# Tuning a nanobody against a hemerythrin-like protein

The target is a hemerythrin-like domain-containing protein: MATADIYADLKRDHDKQRDMLKELAGLKGDGAKRKKLFEAFRIEVQSHAAAEEESLYATMLGEPELRDDARHSVSEHKEIDDLLGEMMDLDFASDEWESKFFHMRHRYEHHIDEEEEEMFPAAEKELDDATEQKLADIYEERKPIEAKEAKANPPGGDERD

The starting nanobody, with residues numbered sequentially, is: EVQLVESGGGLVQPGGSLTLSCAASGFTYRPKAMAWYRQAPGKKRELVAGIFKDGDAFYMDSVKGRFTISRDNAKNSVYLQMNSLRAEDTAVYYCATEISRRRRWIGVWGQGTLVTVSS

The two are predicted to dock like this:
């Protein structure tokens, strides 16, 4: 049986998210399809972020060498959630939506590149294989649960209830 | 020190063309996304076009089909080709990006280059 690799699993989902962002950019003329894909993207990103926080980041917060990186990424997840919520309330055909999408995409791609280029190597250096296997199992178990939660509880409005 | 420097603005007749350039320097990492904004007299600054590091580009409706954004990563430069210019395109054009520092997004703006479209 192949050993699960939490970093490869996270990168796989990041690549899916990059592909969705590229497809979203190409759908300006098809607002209905763009809205449907955006909902799928929001659910994917929010479930990914929540599962990542409950697996890799929960462990990193307990490690002195990794703690600040985990806190930084959690704050970036919140920033992205807020942008996604703002975009849900805009007309998908509008220039305002397009401007907000540009900023959201820029910040999200920065976030996932930073994780892959800096955080994952730092975590891999500090965590052993047994811990990483357990985190991969937790991530895969949590992801579909968090997708259901994200679908039921979209950001924006009175999101803190 | 990070800098963006625009050039290529000027006076042009309606229907004419102009190419703006933006040279980027001092960035530790090449900015992942770059954009052109413009500000007409008495109006708010508005986004015109943007481009990501992979060359994926987008345009506001008012300029789509007339303007083309491109980038040359080897020269750390971004360009805006403006065709079929109209009086309403008259504005100061800014090249811009955002960088993340100490958990804050900070805007980086050039000084601006004036484009005047006059009959």
């Amino acid at each position: 049986m192949a050993t699960a690799d939490i970093y490869a699993d996270l990168k796989r989902d990041h690549d899916k998210q990059r592909d969705m962002l590229k497809e979203l950019a190409g759908l300006k003329g098809d607002g209905a399809k763009r809205k449907k894909l955006f909902e799928a993207f929001r659910i994917e990103v929010q479930s990914h972020a929540a599962a990542e926080e409950e697996s890799l980041y929960a462990t990193m917060l307990g490690e002195p060498e990794l703690r600040d990186d985990a806190r930084h990424s959690v704050s970036e997840h919140k920033e992205i959630d807020d942008l996604l919520g703002e975009m849900m309330d805009l007309d998908f055909a509008s220039d305002e939506w397009e401007s907000k999408f540009f900023h959201m995409r820029h910040r999200y791609e920065h976030h996932i590149d930073e994780e892959e280029e800096e955080m994952f190597p730092a975590a891999e250096k500090e965590l052993d294989d047994a811990t990483e296997q357990k985190l991969a199992d937790i991530y895969e178990e949590r992801k579909p649960i968090e997708a259901k939660e994200a679908k039921a509880n979209p950001p924006g409005g009175d999101e803190r209830d | 020190e990070v800098q963006l420097v625009e050039s290529g603005g000027g006076l042009v007749q309606p229907g004419g063309s102009l190419t703006l350039s933006c040279a980027a320097s001092g960035f530790t990492y090449r900015p992942k996304a770059m954009a052109w904004y413009r500000q007409a007299p008495g109006k708010k600054r508005e986004l015109v076009a943007g481009i990501f590091k992979d060359g994926d580009a987008f345009y506001m409706d008012s300029v789509k089909g007339r303007f083309t954004i491109s980038r040359d990563n080897a020269k750390n430069s971004v360009y805006l080709q403006m065709n079929s210019l109209r009086a309403e395109d008259t504005a100061v054009y800014y090249c811009a990006t955002e960088i993340s520092r100490r958990r804050r997004w900070i805007g980086v703006w050039g000084q601006g280059t004036l484009v005047t479209v006059s009959s």

All structures and outcomes here are a model's predictions, plausible but untested by experiment.

## CDR1 and CDR2

In this model, K32T+A33N+G50L+D54Y appears to leave the nanobody far worse at binding. Originally, binder K32 pairs with target D113, D54 pairs with target K22 and R105, and the small A33 and G50 lie by target F102. The variant cannot be placed reliably, so no single mutation takes the blame. The starting sequence remains the template, the best design so far.

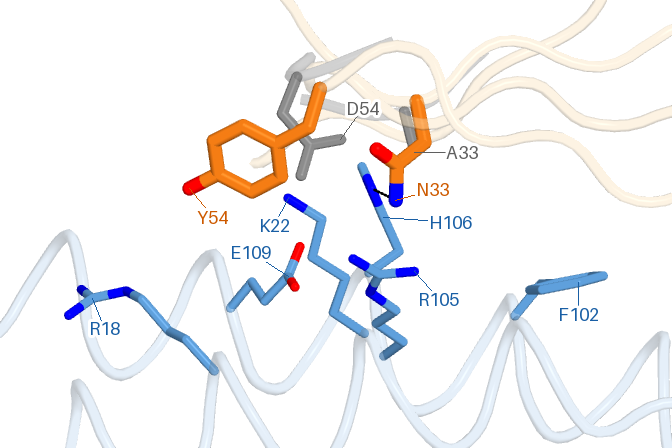
D54Y and A33N near target K22, F102, R105 and H106, with old side chains gray, new ones orange and target residues blue. In every panel, a dashed line is a polar contact in that particular model; the text counts only contacts that most of the models share.

## CDR3 and target H72

R103H is predicted to be inconsequential for binding. Binder R103 rests against target H72, and histidine keeps that contact while adding a hydrogen bond. The template stays.

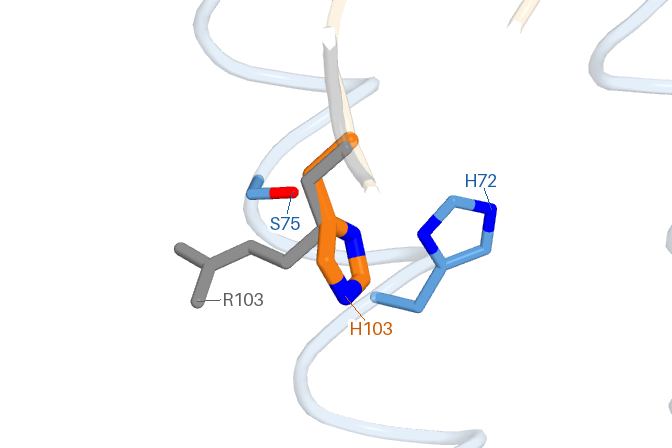
R103H beside target H72 and S75.

Should R103S be made instead, recognition is expected to continue essentially unaltered. Serine trades packing on target H72 for a hydrogen bond, suggesting that a long side chain is optional in this template. Arginine is retained.

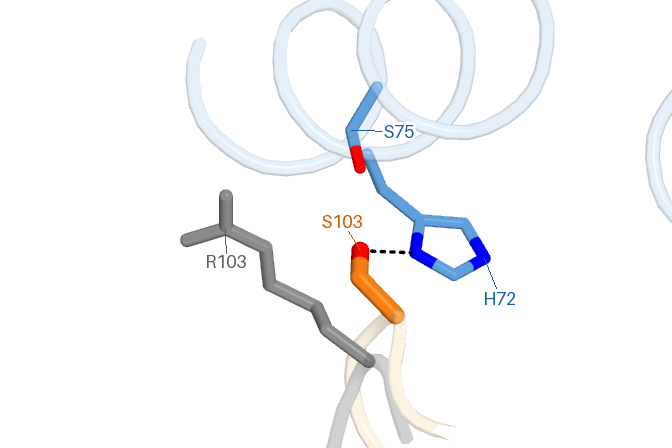
R103S beside target H72 and S75.

## Along CDR2

Against the target, Y59D is predicted to perform better, and it becomes the template. Either residue hydrogen-bonds to target K28 through the backbone, while binder K32 gains contact with target H106. A negative charge near the lysine may help, though the contacts do not clearly explain the gain.

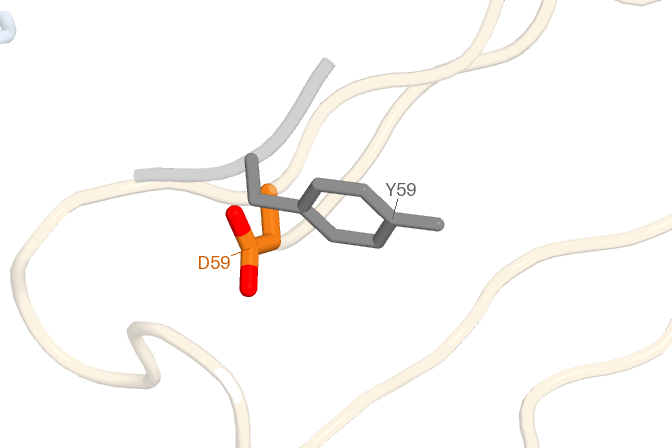
A close-up of Y59D on the binder.

The modelled interaction is largely unaffected by F52L. Leucine preserves the ring's contacts with target F102 and R105 and also reaches H106, so hydrophobic bulk may be enough here. The mutation is not kept.

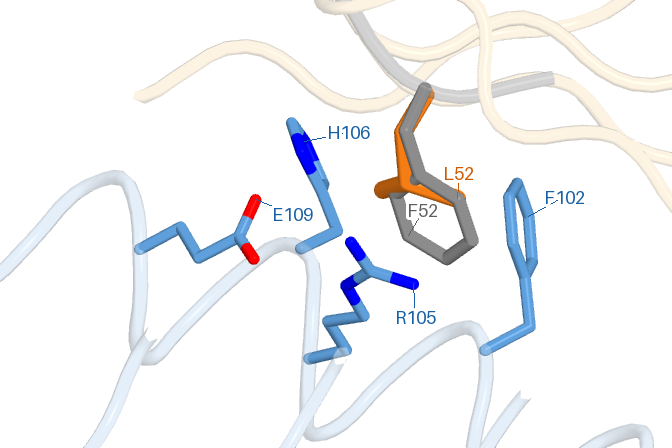
F52L among target F102, R105, H106 and E109.

## CDR3 against the helices

R103H, now tried alongside Y59D, appears in the model to leave binding no better or worse. Histidine leans on target H72 just as arginine does, and the template is unchanged.

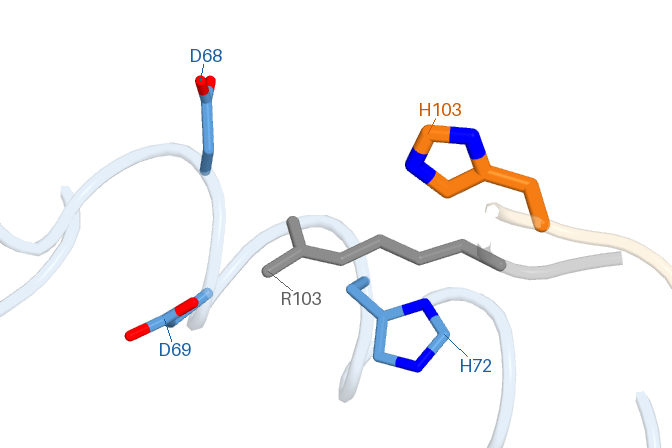
R103H near target D68, D69 and H72.

For binding, W105Y is predicted to be very harmful. Binder W105 lies against target R107 and H110 and hydrogen-bonds to E79. Tyrosine keeps the packing partners but bonds to target E76 and H110 instead, while binder Y37 loses its bond to target H103. Tryptophan's broader ring probably fits this surface better, and it stays.

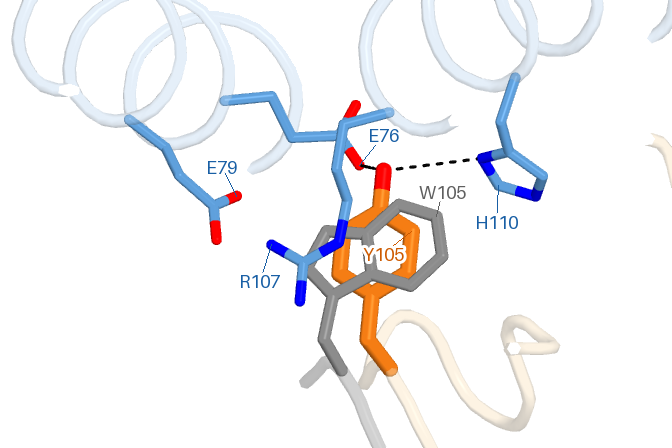
W105Y with target E76, E79, R107 and H110.

## Contacts across the three CDRs

Should Y29L+P31A+F58Y+E98G be made, predicted recognition will stay about the same. The two CDR1 positions have little contact to lose. In CDR2, Y58 adds hydrogen bonds to target E98 and packing on F101. In CDR3, replacing the binder's own E98 removes a salt bridge to target R107 and a hydrogen bond to target H103. Gains and losses may cancel, and none of these mutations carries forward.

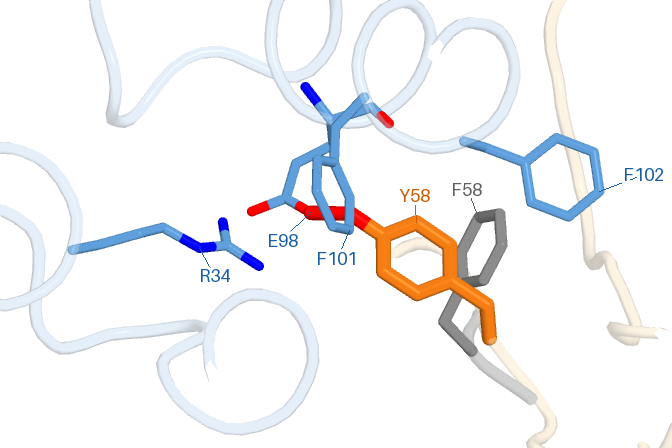
F58Y near target R34, E98, F101 and F102.

F58D is computed to outperform the template and joins Y59D. Position 58 gives up packing on target F102 but forms a salt bridge with K28, and binder S62 gains hydrogen bonds to target D95. These polar contacts seem to outweigh the cost of placing aspartate near the target's negatively charged E98.

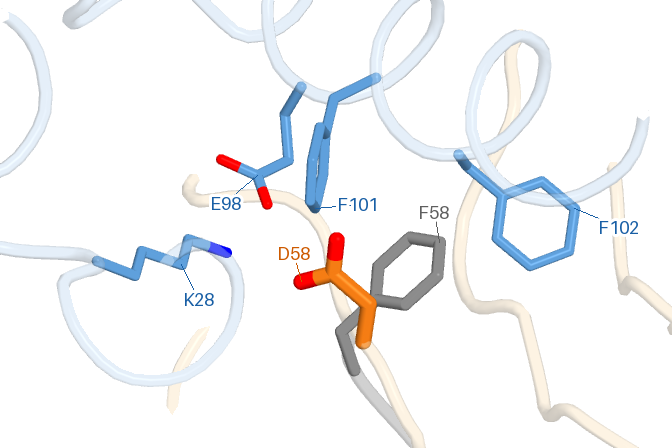
F58D with target K28, E98, F101 and F102.

The predicted interaction suffers badly with R103A, which is dropped. In this template, binder R103 forms salt bridges with target D69 and E118 as well as touching H72. Alanine loses all of these, and binder E98 and W105 let go of target R107. Histidine and serine, tolerated in earlier templates, both kept contact with H72, so the loop may need an anchor here more than a positive charge.

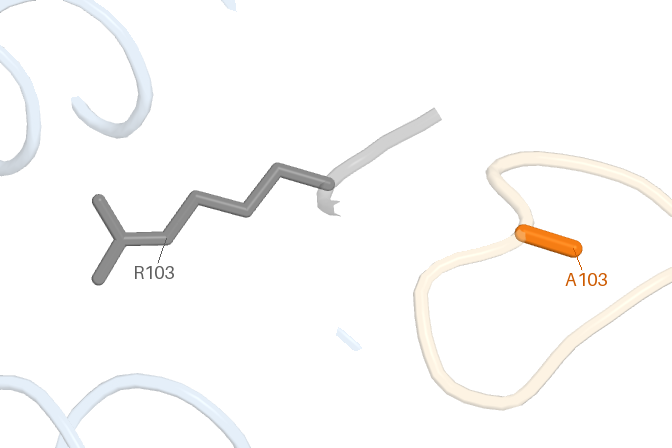
R103A, with the old binder laid onto the new pose.

In this model, A33S+D59W+T97Q+E98H appears to weaken binding greatly. In the template, binder A33 nestles against target F102 and H106, D59 pairs with target K28, T97 grazes target H106, and E98 pairs with target R107. Removing both acids could be costly, but the variant has no dependable pose to confirm that. The template stands.

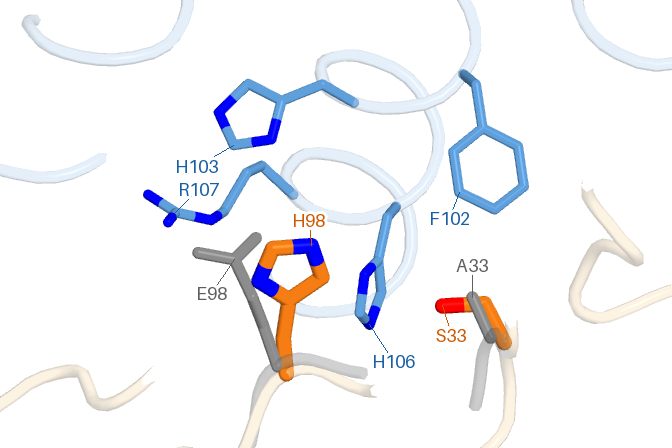
E98H and A33S laid onto the earlier design's pose, near target F102, H103, H106 and R107.

## Around target F102 and R105

For binding, D56T is expected to matter little. This CDR2 residue swaps its salt bridge with target R105 for a hydrogen bond, so a neutral polar partner seems sufficient. The template keeps aspartate.

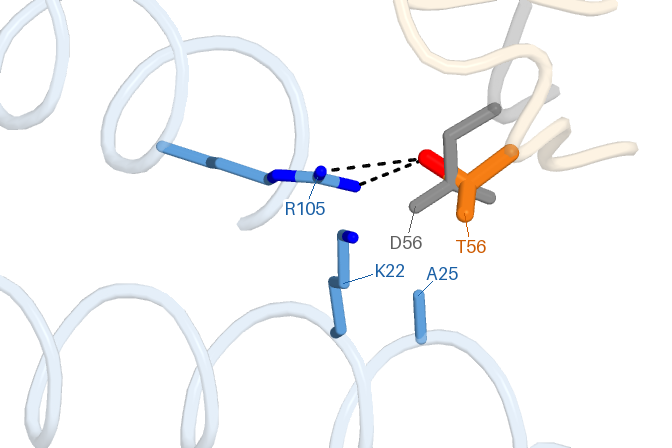
D56T beside target K22, A25 and R105.

Should G50A be made, recognition is predicted to deteriorate sharply. In CDR2, G50 only brushes target F102, whereas alanine presses against it. Some contacts appear elsewhere, but binder M60 loses target S99 and S62 loses target D95. Even a methyl group may disturb how the nanobody seats, so glycine stays.

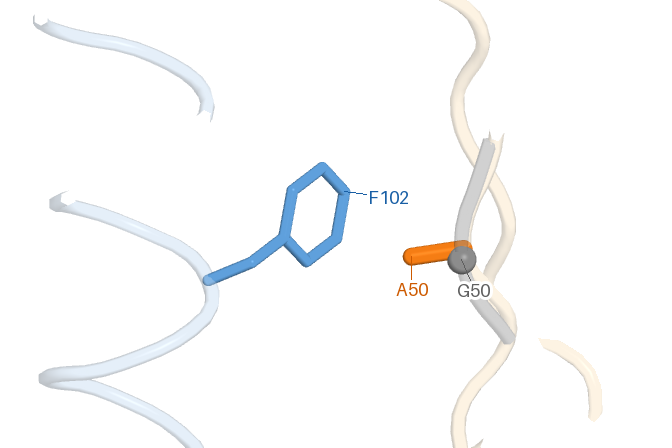
G50A next to target F102.

Against the target, F52S is modelled to perform worse than the template and is set aside. Binder F52 covers target F102, R105 and H106, while serine scarcely reaches the first two. Since leucine was tolerated, the likely problem is lost hydrophobic bulk.

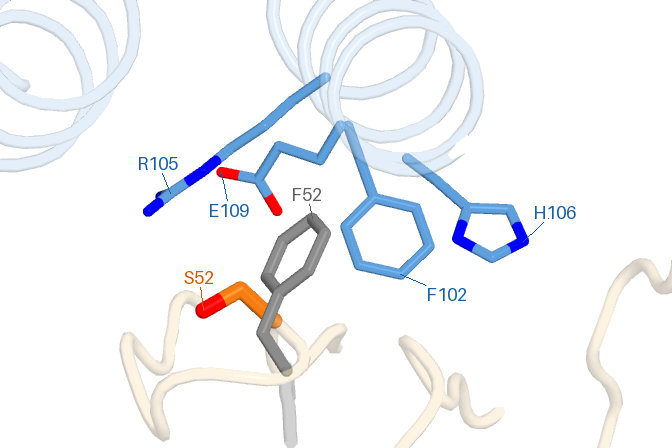
F52S among target F102, R105, H106 and E109.

The computed interaction suffers heavily with A33Q+A35Q+G50W+F52N. Both CDR1 glutamines hydrogen-bond to target H106, W50 lies on target F102 and R105, and N52 bonds to target E109. However, the pose shifts, and positions 33, 35 and 52 no longer pack around F102. Crowding is a plausible cause, though the mutations cannot be judged separately. None is kept.

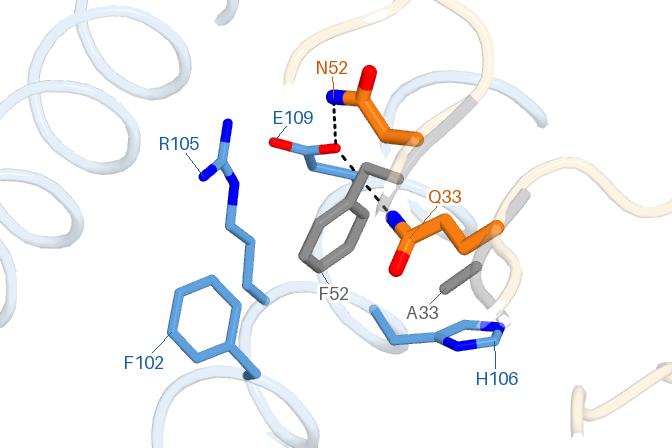
A33Q and F52N near target F102, R105, H106 and E109.

In this model, Y29F+K32Y+D56T+D58I appears to leave the nanobody better at binding, and all four carry forward. Position 29 makes no lasting contact either way. Y32 gives up lysine's contacts with target H110 and D113 to rest on H106, while binder K53 takes over the salt bridge to D113. T56 touches target K22 and hydrogen-bonds to R105.

I58 loses the salt bridge to target K28, but removes a like charge beside target E98 and packs against F101 and F102. That may suit this aromatic patch, although the credit belongs to the set: only D56T was tried alone, and it was neutral.

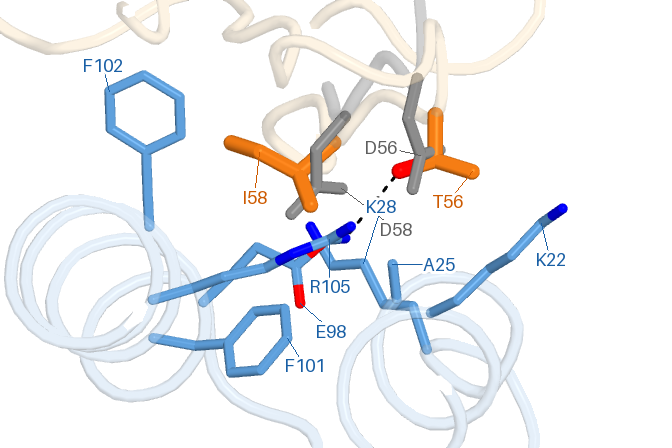
D58I and D56T with target K22, K28, E98, F101, F102 and R105.

## What this target wants

The best design overall is Y29F+K32Y+D56T+F58I+Y59D, predicted to bind far better than the start, with a confidently modelled interface: EVQLVESGGGLVQPGGSLTLSCAASGFTFRPYAMAWYRQAPGKKRELVAGIFKDGTAIDMDSVKGRFTISRDNAKNSVYLQMNSLRAEDTAVYYCATEISRRRRWIGVWGQGTLVTVSS

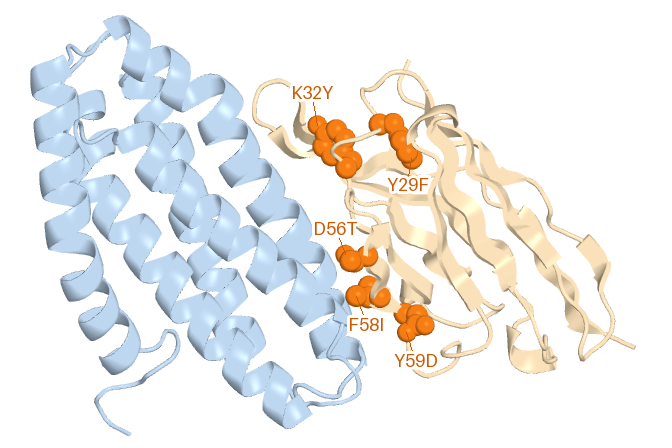
The whole final complex, with the target pale blue, the binder pale orange and side chains that differ from the start as orange spheres.

Around target F102 and H106, the predictions favor a close fit: small alanines at binder positions 33 and 35, glycine at 50, and a sizeable hydrophobic residue, phenylalanine or leucine, at 52. In CDR3, they favor tryptophan at 105 against target R107 and H110, and a residue at 103 that can engage target H72.

Near target K28, aspartate is preferred to tyrosine at binder position 59. Position 58 accepts different chemistries: aspartate improves on phenylalanine, and isoleucine appears in the best combination, together with Y32. Position 56 can meet target R105 with aspartate or threonine. The best design also pairs binder K53, D54 and E98 with target D113, R105 and R107, respectively, though none of these is tested alone.

The predictions argue against enlarging binder G50, shrinking F52 to serine, cutting R103 back to alanine, replacing W105 with tyrosine, or crowding several larger side chains around target F102.